Scientist: What surface does the binder cover?

Colleague: A mostly helical face of the ubiquinol-cytochrome c chaperone domain-containing protein from Pseudomonadota, with hydrophobic side chains bordered by charged ones. All structures and binding effects here are computed, not measured.

Scientist: The target sequence is MRRLKKFFTPPADEAAAHSLYTALVTMSRRPALYTDGGVADTVDGRFDLIVLHLYLAIERLRREPADTPARRVETPLLEVFFADMDQALREMGVGDLSVGRRVHDMAGAFFGRIQAYEAALAAYDGGGGPGPLSDAIRRNLYRGEERAEAGRWMAPYILALRTALAAVPVKDLLAGRLPQA

The starting minibinder is MPEFFSEFVDILIRIIERGSSKAARIAIQVLRYMLQFLKDNSDLFDPDFPDDIIDRLERALRRFR

Folding the sequences together gives this model.
């Protein structure tokens, strides 16, 4: 019987995921994030900004009903991101013996950031104020360094982008047409 | 939120089962971190909720030891 069916991502969903991911990478390379926003222009800082923008996109996609194009896109979006991150490790000259440790560290950094942003924005939405978001910024974008002036720029940036993404029609989101925020 | 993590687990398992070896390697490690997070923070969830997700995570990870 047809108990198992070969599963694949429809080409339209893969194309949308690629377009969205490309747009998120472009957003995370905006110079203001490294100047006014105070993120170090390093491999780590670029990773940290991509994860931030990826989280905000996932949050936006999940506002859509189950089993719609926006919800189907999250899987190939994360696939593209993970493949891109694995490729970045290889391009840095990481040897096979150390790649496992590097993948482990990157995975922990990724999950920790996703959890932190989800918790901080949920607290903000619940009326708890921006304190948890400020803490998440310091830990995850400044890697524990105190950058109070940059943090005063970054928190409004994140909240404004979140609001702007909420207003983007699904068709534009899936075409990679994102706001300037 | 339990819904956020439940959906995230579903997506990561799907990536592992059909994705490239590059994406799968990272997804497996993310699942390991999620499993530890759920175990360490079980008091944040309905007592019955984490057990189902933990079982799903443990089954998925067993395939990739």
């Amino acid at each position: 019987m047809r108990r198992l069916k070969k599963f694949f991502t429809p080409p339209a969903d893969e194309a949308a995921a690629h377009s969205l991911y490309t747009a998120l990478v472009t957003m995370s390379r905006r110079p203001a994030l490294y100047t006014d926003g105070g993120v170090a222009d390093t491999v780590d800082g670029r990773f940290d900004l991509i994860v931030l923008h990826l989280y905000l996109a996932i949050e936006r996609l999940r506002r859509e009903p189950a089993d719609t194009p926006a919800r189907r896109v999250e899987t190939p979006l994360l696939e593209v991101f993970f493949a891109d991150m694995d490729q970045a490790l290889r391009e840095m000259g990481v040897g096979d013996l150390s790649v496992g440790r590097r993948v482990h560290d990157m995975a922990g950094a990724f999950f920790g950031r996703i959890q932190a942003y989800e918790a901080a924005l949920a607290a903000y939405d619940g009326g708890g104020g921006p304190g948890p978001l400020s803490d998440a910024i310091r830990r995850n974008l400044y890697r524990g360094e105190e950058r109070a002036e940059a943090g005063r720029w970054m928190a409004p940036y994140i909240l404004a982008l979140r609001t702007a993404l909420a207003a983007v029609p699904v068709k534009d989101l899936l075409a990679g047409r994102l706001p300037q925020a | 939120m339990p819904e956020f993590f439940s959906e995230f687990v579903d997506i990561l398992i799907r990536i592992i089962e059909r994705g490239s070896s590059k994406a799968a390697r990272i997804a497996i490690q993310v699942l390991r971190y999620m499993l530890q997070f759920l175990k360490d923070n079980s008091d944040l969830f309905d007592p019955d909720f984490p057990d189902d997700i933990i079982d799903r995570l443990e089954r998925a990870l067993r395939r990739f030891r």

What is the impact of arginine in place of Lys22, which touches the target's Ala83, Asp86 and Gln87?

Colleague: Predicted binding is unaffected. Arginine keeps the hydrogen bond to Gln87 but lies against the target's like-charged Arg90. The start remains the incumbent, our best so far.

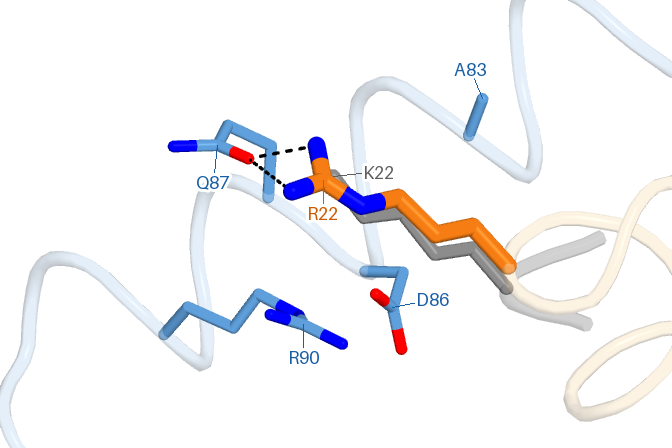
Arginine in place of Lys22 near Asp86, Gln87 and Arg90, with the old side chain gray, the new orange and target residues blue. The close-ups each come from a single predicted structure, whose polar contacts are dashed; a bond that most other predictions lack is treated as absent in the text.

Scientist: Is a design with leucine in place of Phe5 and histidine in place of Tyr33 a better binder? Phe5 touches the target's Phe111 and Gln115; Tyr33 touches His104, Ala107, Gly108 and Phe111.

Colleague: Yes, it's predicted to be better, and becomes the incumbent. Leucine retains Phe111, while histidine keeps tyrosine's neighbors and hydrogen-bonds to the target backbone at His104 and Gly108. That may anchor the binder's second helix, though either change could be responsible.

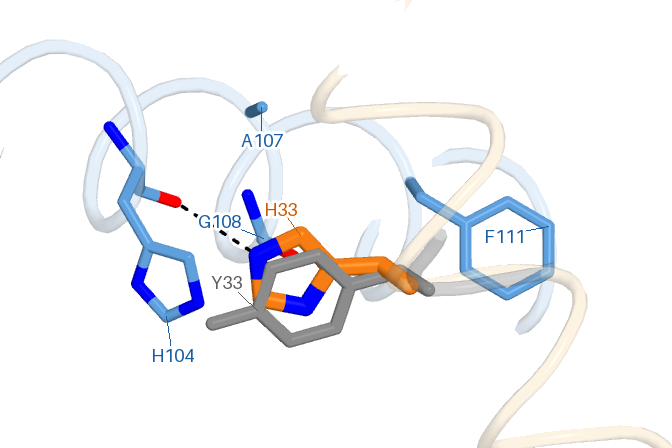
Histidine in place of Tyr33, beside His104, Gly108 and Phe111.

Scientist: Which way does binding move with lysine in place of Arg18 and leucine in place of Ile26? Arg18 grazes the target's Thr9 and Glu79; Ile26 contacts Phe82, Met85, Asp86 and Met106.

Colleague: The prediction stays flat, so neither is kept. Lysine pairs with Glu79 and leucine still meets Phe82, so similar chemistry probably does similar work.

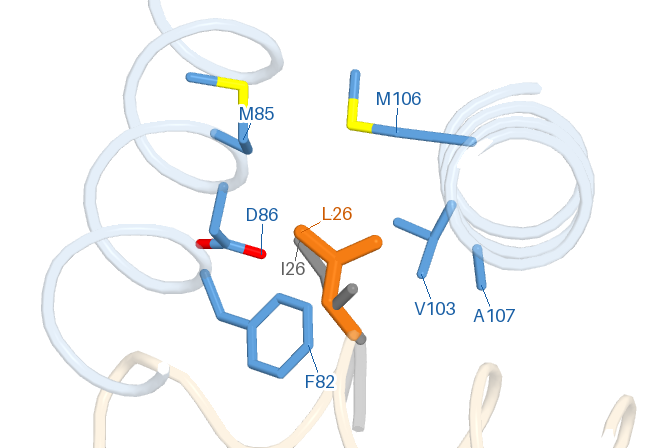
Leucine in place of Ile26, near Phe82, Met85 and Met106.

Scientist: What's the verdict on valine in place of both Ile26 and Gln29, with asparagine in place of Phe37? Gln29 rests on the target's Val103 and His104, Phe37 on Phe111 and Gln115.

Colleague: Unfavorable: much weaker predicted binding. Val26 loses the target's Asp86 and Met106, Val29 trades Val103 for Ala107, and Asn37 loses Gln115. Shrinking these side chains together probably leaves the second helix poorly packed.

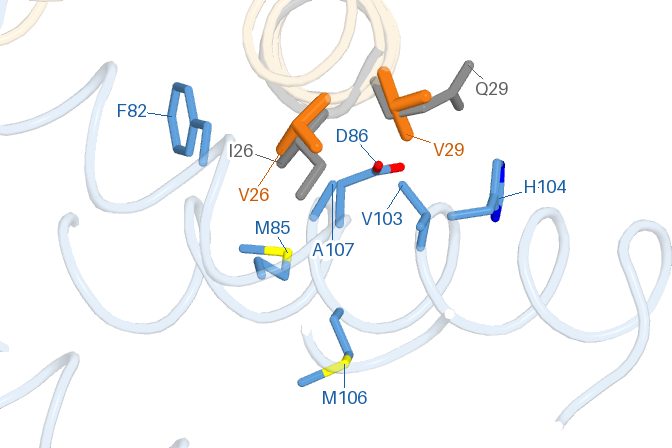
Valine in place of Ile26 and Gln29, near Phe82, Met85 and His104.

Scientist: What about leucine in place of the binder's Phe8, serine in place of Gly19 and valine in place of Ala23? Phe8 touches the target's Leu78 and Phe110, Gly19 nothing steadily, and Ala23 Glu79.

Colleague: Predicted binding strength increases, making this the incumbent. Leu8 meets the target's Phe111 instead, Ser19 hydrogen-bonds to Glu79 from the binder's loop, and Val23 adds Phe82 and Ala83. Closer packing and the new hydrogen bond may both contribute.

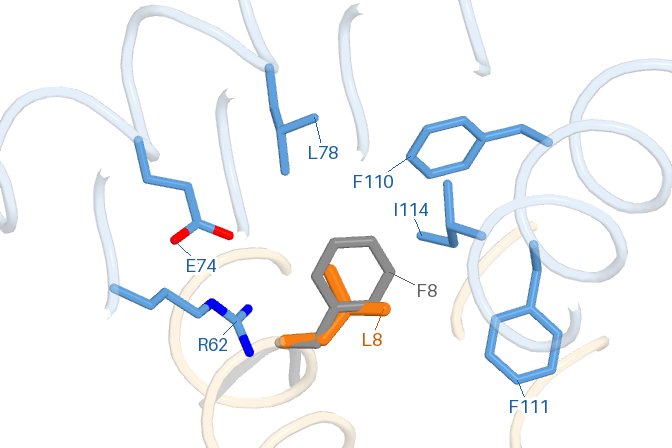
Leucine in place of the binder's Phe8, near Leu78, Phe110 and Phe111.

Scientist: Do phenylalanine in place of His33, histidine in place of Phe37 and glutamate in place of Asp52 improve on that? His33 bonds to the target backbone, Phe37 covers Phe111 and Gln115, and Asp52 has no steady contact.

Colleague: No, it's a poorer binder in the predictions. Both rings keep their neighbors, but phenylalanine cannot make histidine's hydrogen bonds. That is a plausible cause, as is the more polar ring at 37.

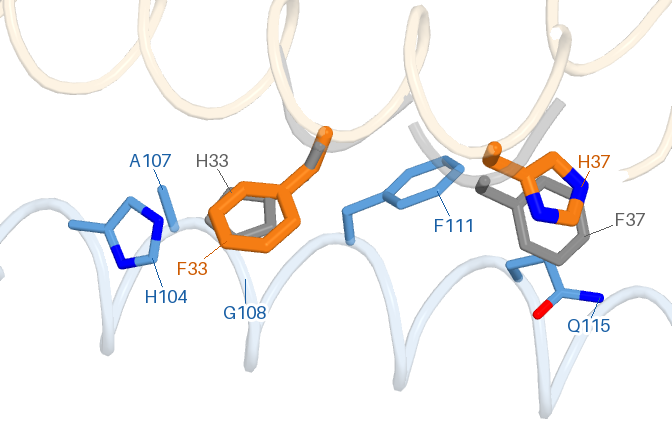
Phenylalanine in place of His33 and histidine in place of Phe37, near His104, Gly108, Phe111 and Gln115.

Scientist: Where does binding go with asparagine in place of both Gln29, which touches the target's Val103 and His104, and Leu44, which has no steady partner?

Colleague: Nowhere, by prediction, and the incumbent stays. The shorter amide at 29 reaches the same residues, apparently well enough, and Asn44 makes no steady contact either.

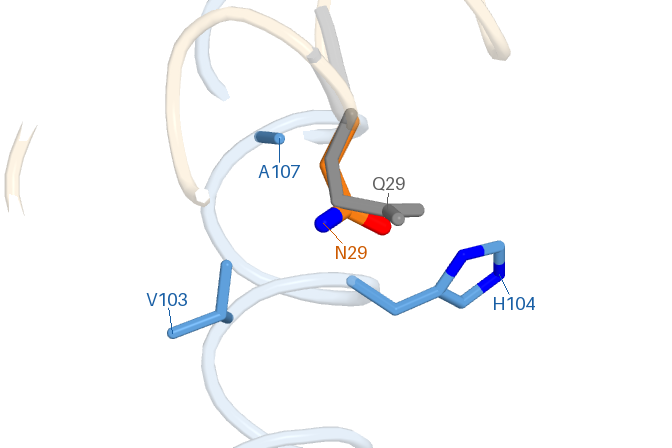
Asparagine in place of Gln29, beside Val103 and His104.

Scientist: What's the verdict on tryptophan in place of Ile15, which sits against the target's Leu78, Glu79 and Phe82?

Colleague: Strongly unfavorable for predicted binding. The model cannot place this design reliably, so its contacts are uncertain. The bulky double ring probably overfills a space that suits isoleucine.

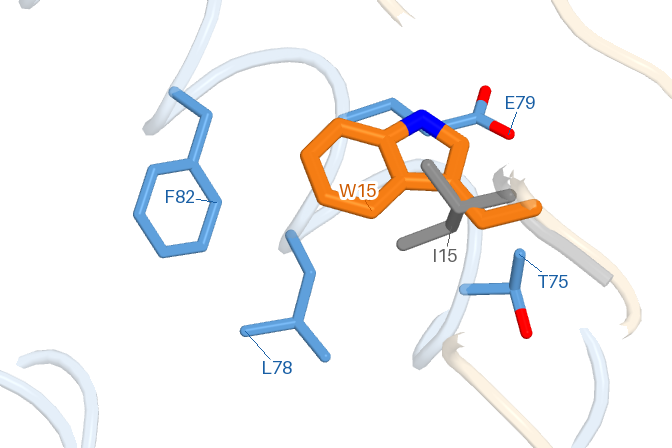
Tryptophan in place of Ile15, with Leu78, Glu79 and Phe82.

Scientist: What is the impact of serine in place of Met1, glutamate in place of Arg14 and arginine in place of Lys22? Met1 touches the target's Gln115, Glu118 and Ala119, Arg14 bonds to Thr75, and Lys22 now touches Asp86 and Arg90.

Colleague: Predicted binding is unaffected, so none is kept. Serine trades packing for a hydrogen bond to the target's Glu118, Glu14 still bonds to Thr75, and Arg22 stays on Asp86. These edge positions seem tolerant.

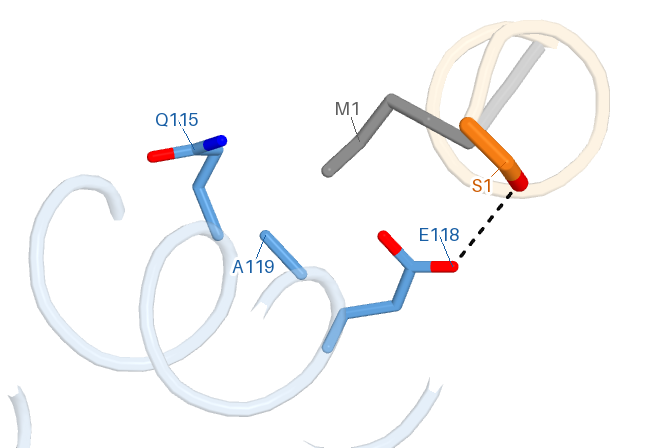
Serine in place of Met1, near Gln115, Glu118 and Ala119.

Scientist: Is the binder better with glutamate in place of Arg14, serine in place of Arg18 and glutamine in place of Met34? Arg14 meets the target's Thr75, Arg18 now bonds to Thr9 and salt-bridges Glu79, and Met34 touches Phe111.

Colleague: No, it's predicted to be far poorer. Glu14 keeps its hydrogen bond, but Ser18 loses both polar links, and Gln34 puts an amide against the target's hydrophobic Phe111. Either could be costly.

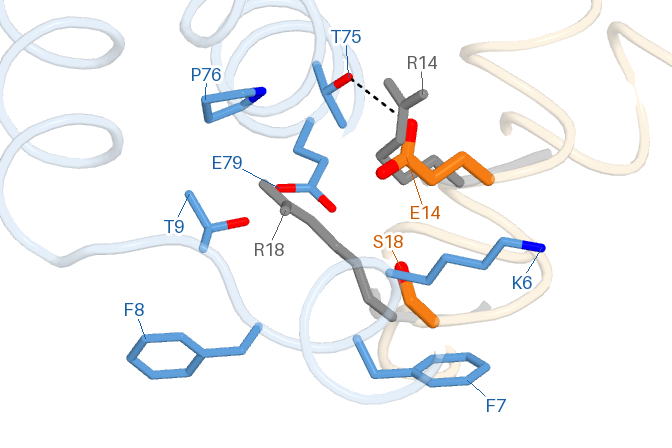
Serine in place of Arg18 and glutamate in place of Arg14, near Thr9, Thr75 and Glu79.

Scientist: Which way does it move with only glutamate in place of Arg14, the partner of the target's Thr75?

Colleague: Predicted binding stays flat, and arginine remains. Threonine's hydroxyl can bond with either charge. This points to position 18, 34 or both for the previous loss.

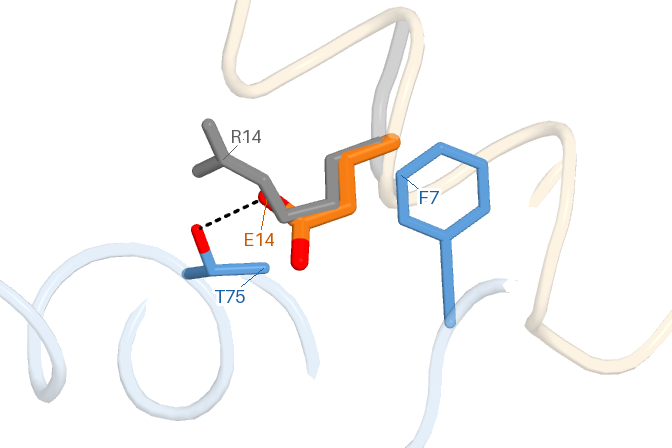
Glutamate in place of Arg14, near the target's Phe7 and Thr75.

Scientist: And the verdict on leucine in place of Pro50, in the third helix with no steady target contact?

Colleague: Favorable: stronger predicted binding, and a new incumbent. Leucine has no steady contact either, so direct packing doesn't explain it. Replacing proline may steady the helix; elsewhere, the binder's Arg25 regains a salt bridge to the target's Asp86.

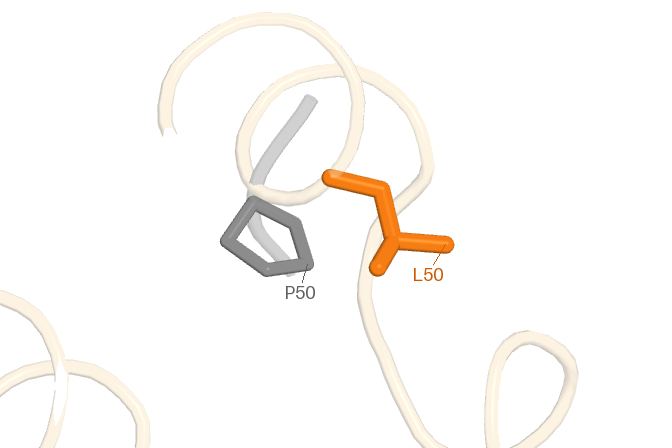
Leucine in place of Pro50, with no target residue close enough to draw.

Scientist: What is the impact of arginine in place of Glu7, which salt-bridges the target's Arg62 and Arg71?

Colleague: Predicted strength is unaffected, so glutamate stays. Arginine pairs with the target's Glu74 and bonds to the backbone of Arg71, perhaps offsetting the lost bridges and nearby like charge.

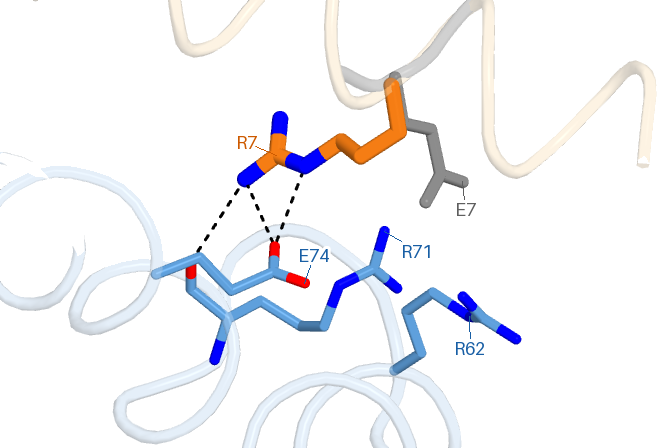
Arginine in place of Glu7, among Arg62, Arg71 and Glu74.

Scientist: Does isoleucine in place of Val23, which touches the target's Glu79, Phe82 and Ala83, make a better binder?

Colleague: No, they're predicted to be on par, and valine stays. Isoleucine keeps Phe82 and Ala83 but loses Glu79; its extra carbon apparently adds little.

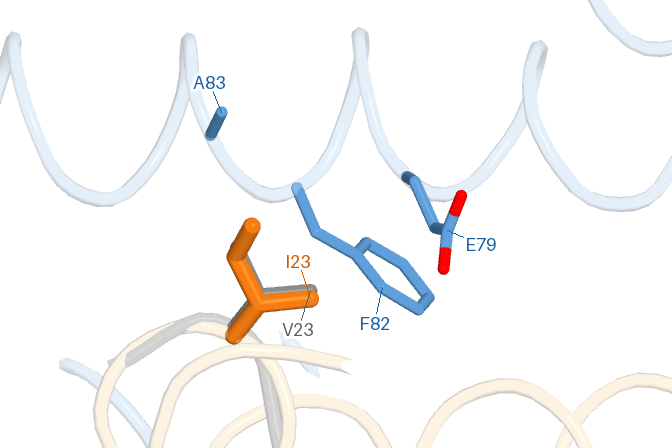
Isoleucine in place of Val23, near Glu79, Phe82 and Ala83.

Scientist: Where does binding go with valine in place of Met1 and tyrosine in place of both Leu8 and Ile26? Met1 lies along the target's Gln115, Glu118 and Ala119, Leu8 on Phe111, and Ile26 on Phe82, Asp86 and Val103.

Colleague: Downward, in the predictions. Val1 keeps only the target's Glu118, Tyr8 shifts toward Arg62 and Leu78, and Tyr26 hydrogen-bonds to Asp86. The binder's Ala27 loses the target's Phe82, so the rings may crowd the interface despite their added contacts.

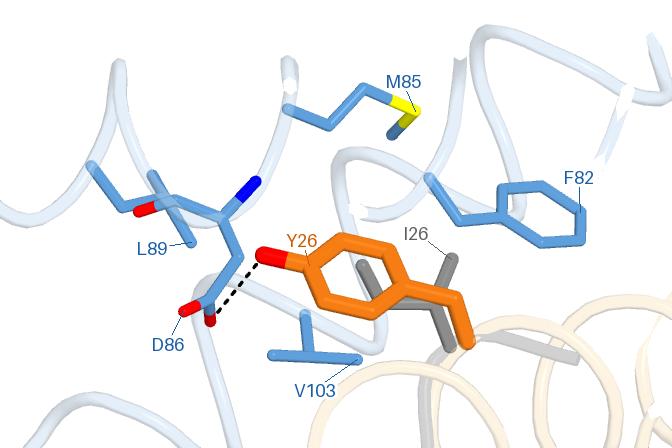
Tyrosine in place of Ile26, near Phe82, Asp86 and Val103.

Scientist: Which design is best overall?

Colleague: The one carrying Leu5, Leu8, Ser19, Val23, His33 and Leu50. It has a confidently modelled interface and is predicted to bind far better than the start.

Its sequence is MPEFLSELVDILIRIIERSSSKVARIAIQVLRHMLQFLKDNSDLFDPDFLDDIIDRLERALRRFR

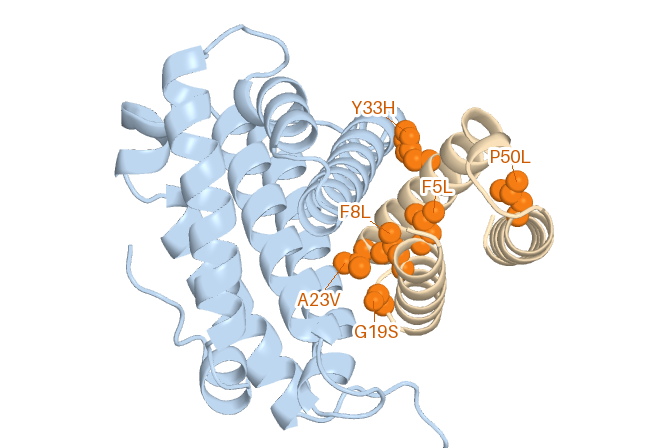
The final complex, target pale blue and binder pale orange, with side chains that differ from the start as orange spheres.

Scientist: What does this target want from a binder?

Colleague: The predictions favor hydrophobic cover for two target rings: Phe82, by binder positions 12, 15, 23, 26, 27 and 30, and Phe111, by leucines at 5 and 8, Met34 and Phe37. The binder's Phe4 covers the target's Tyr55 and Ile114. Favored designs have histidine at 33 bonding to the target backbone, a positive residue at 18 and serine at 19 facing Glu79, and leucine at 50. Only that leucine's benefit is isolated.

Binder positions 7 and 14 tolerate either charge. The predictions argue against tryptophan at 15 and, less certainly because those changes come in groups, against tyrosines at 8 and 26, a short side chain at 18, and polar replacements at 34 and 37.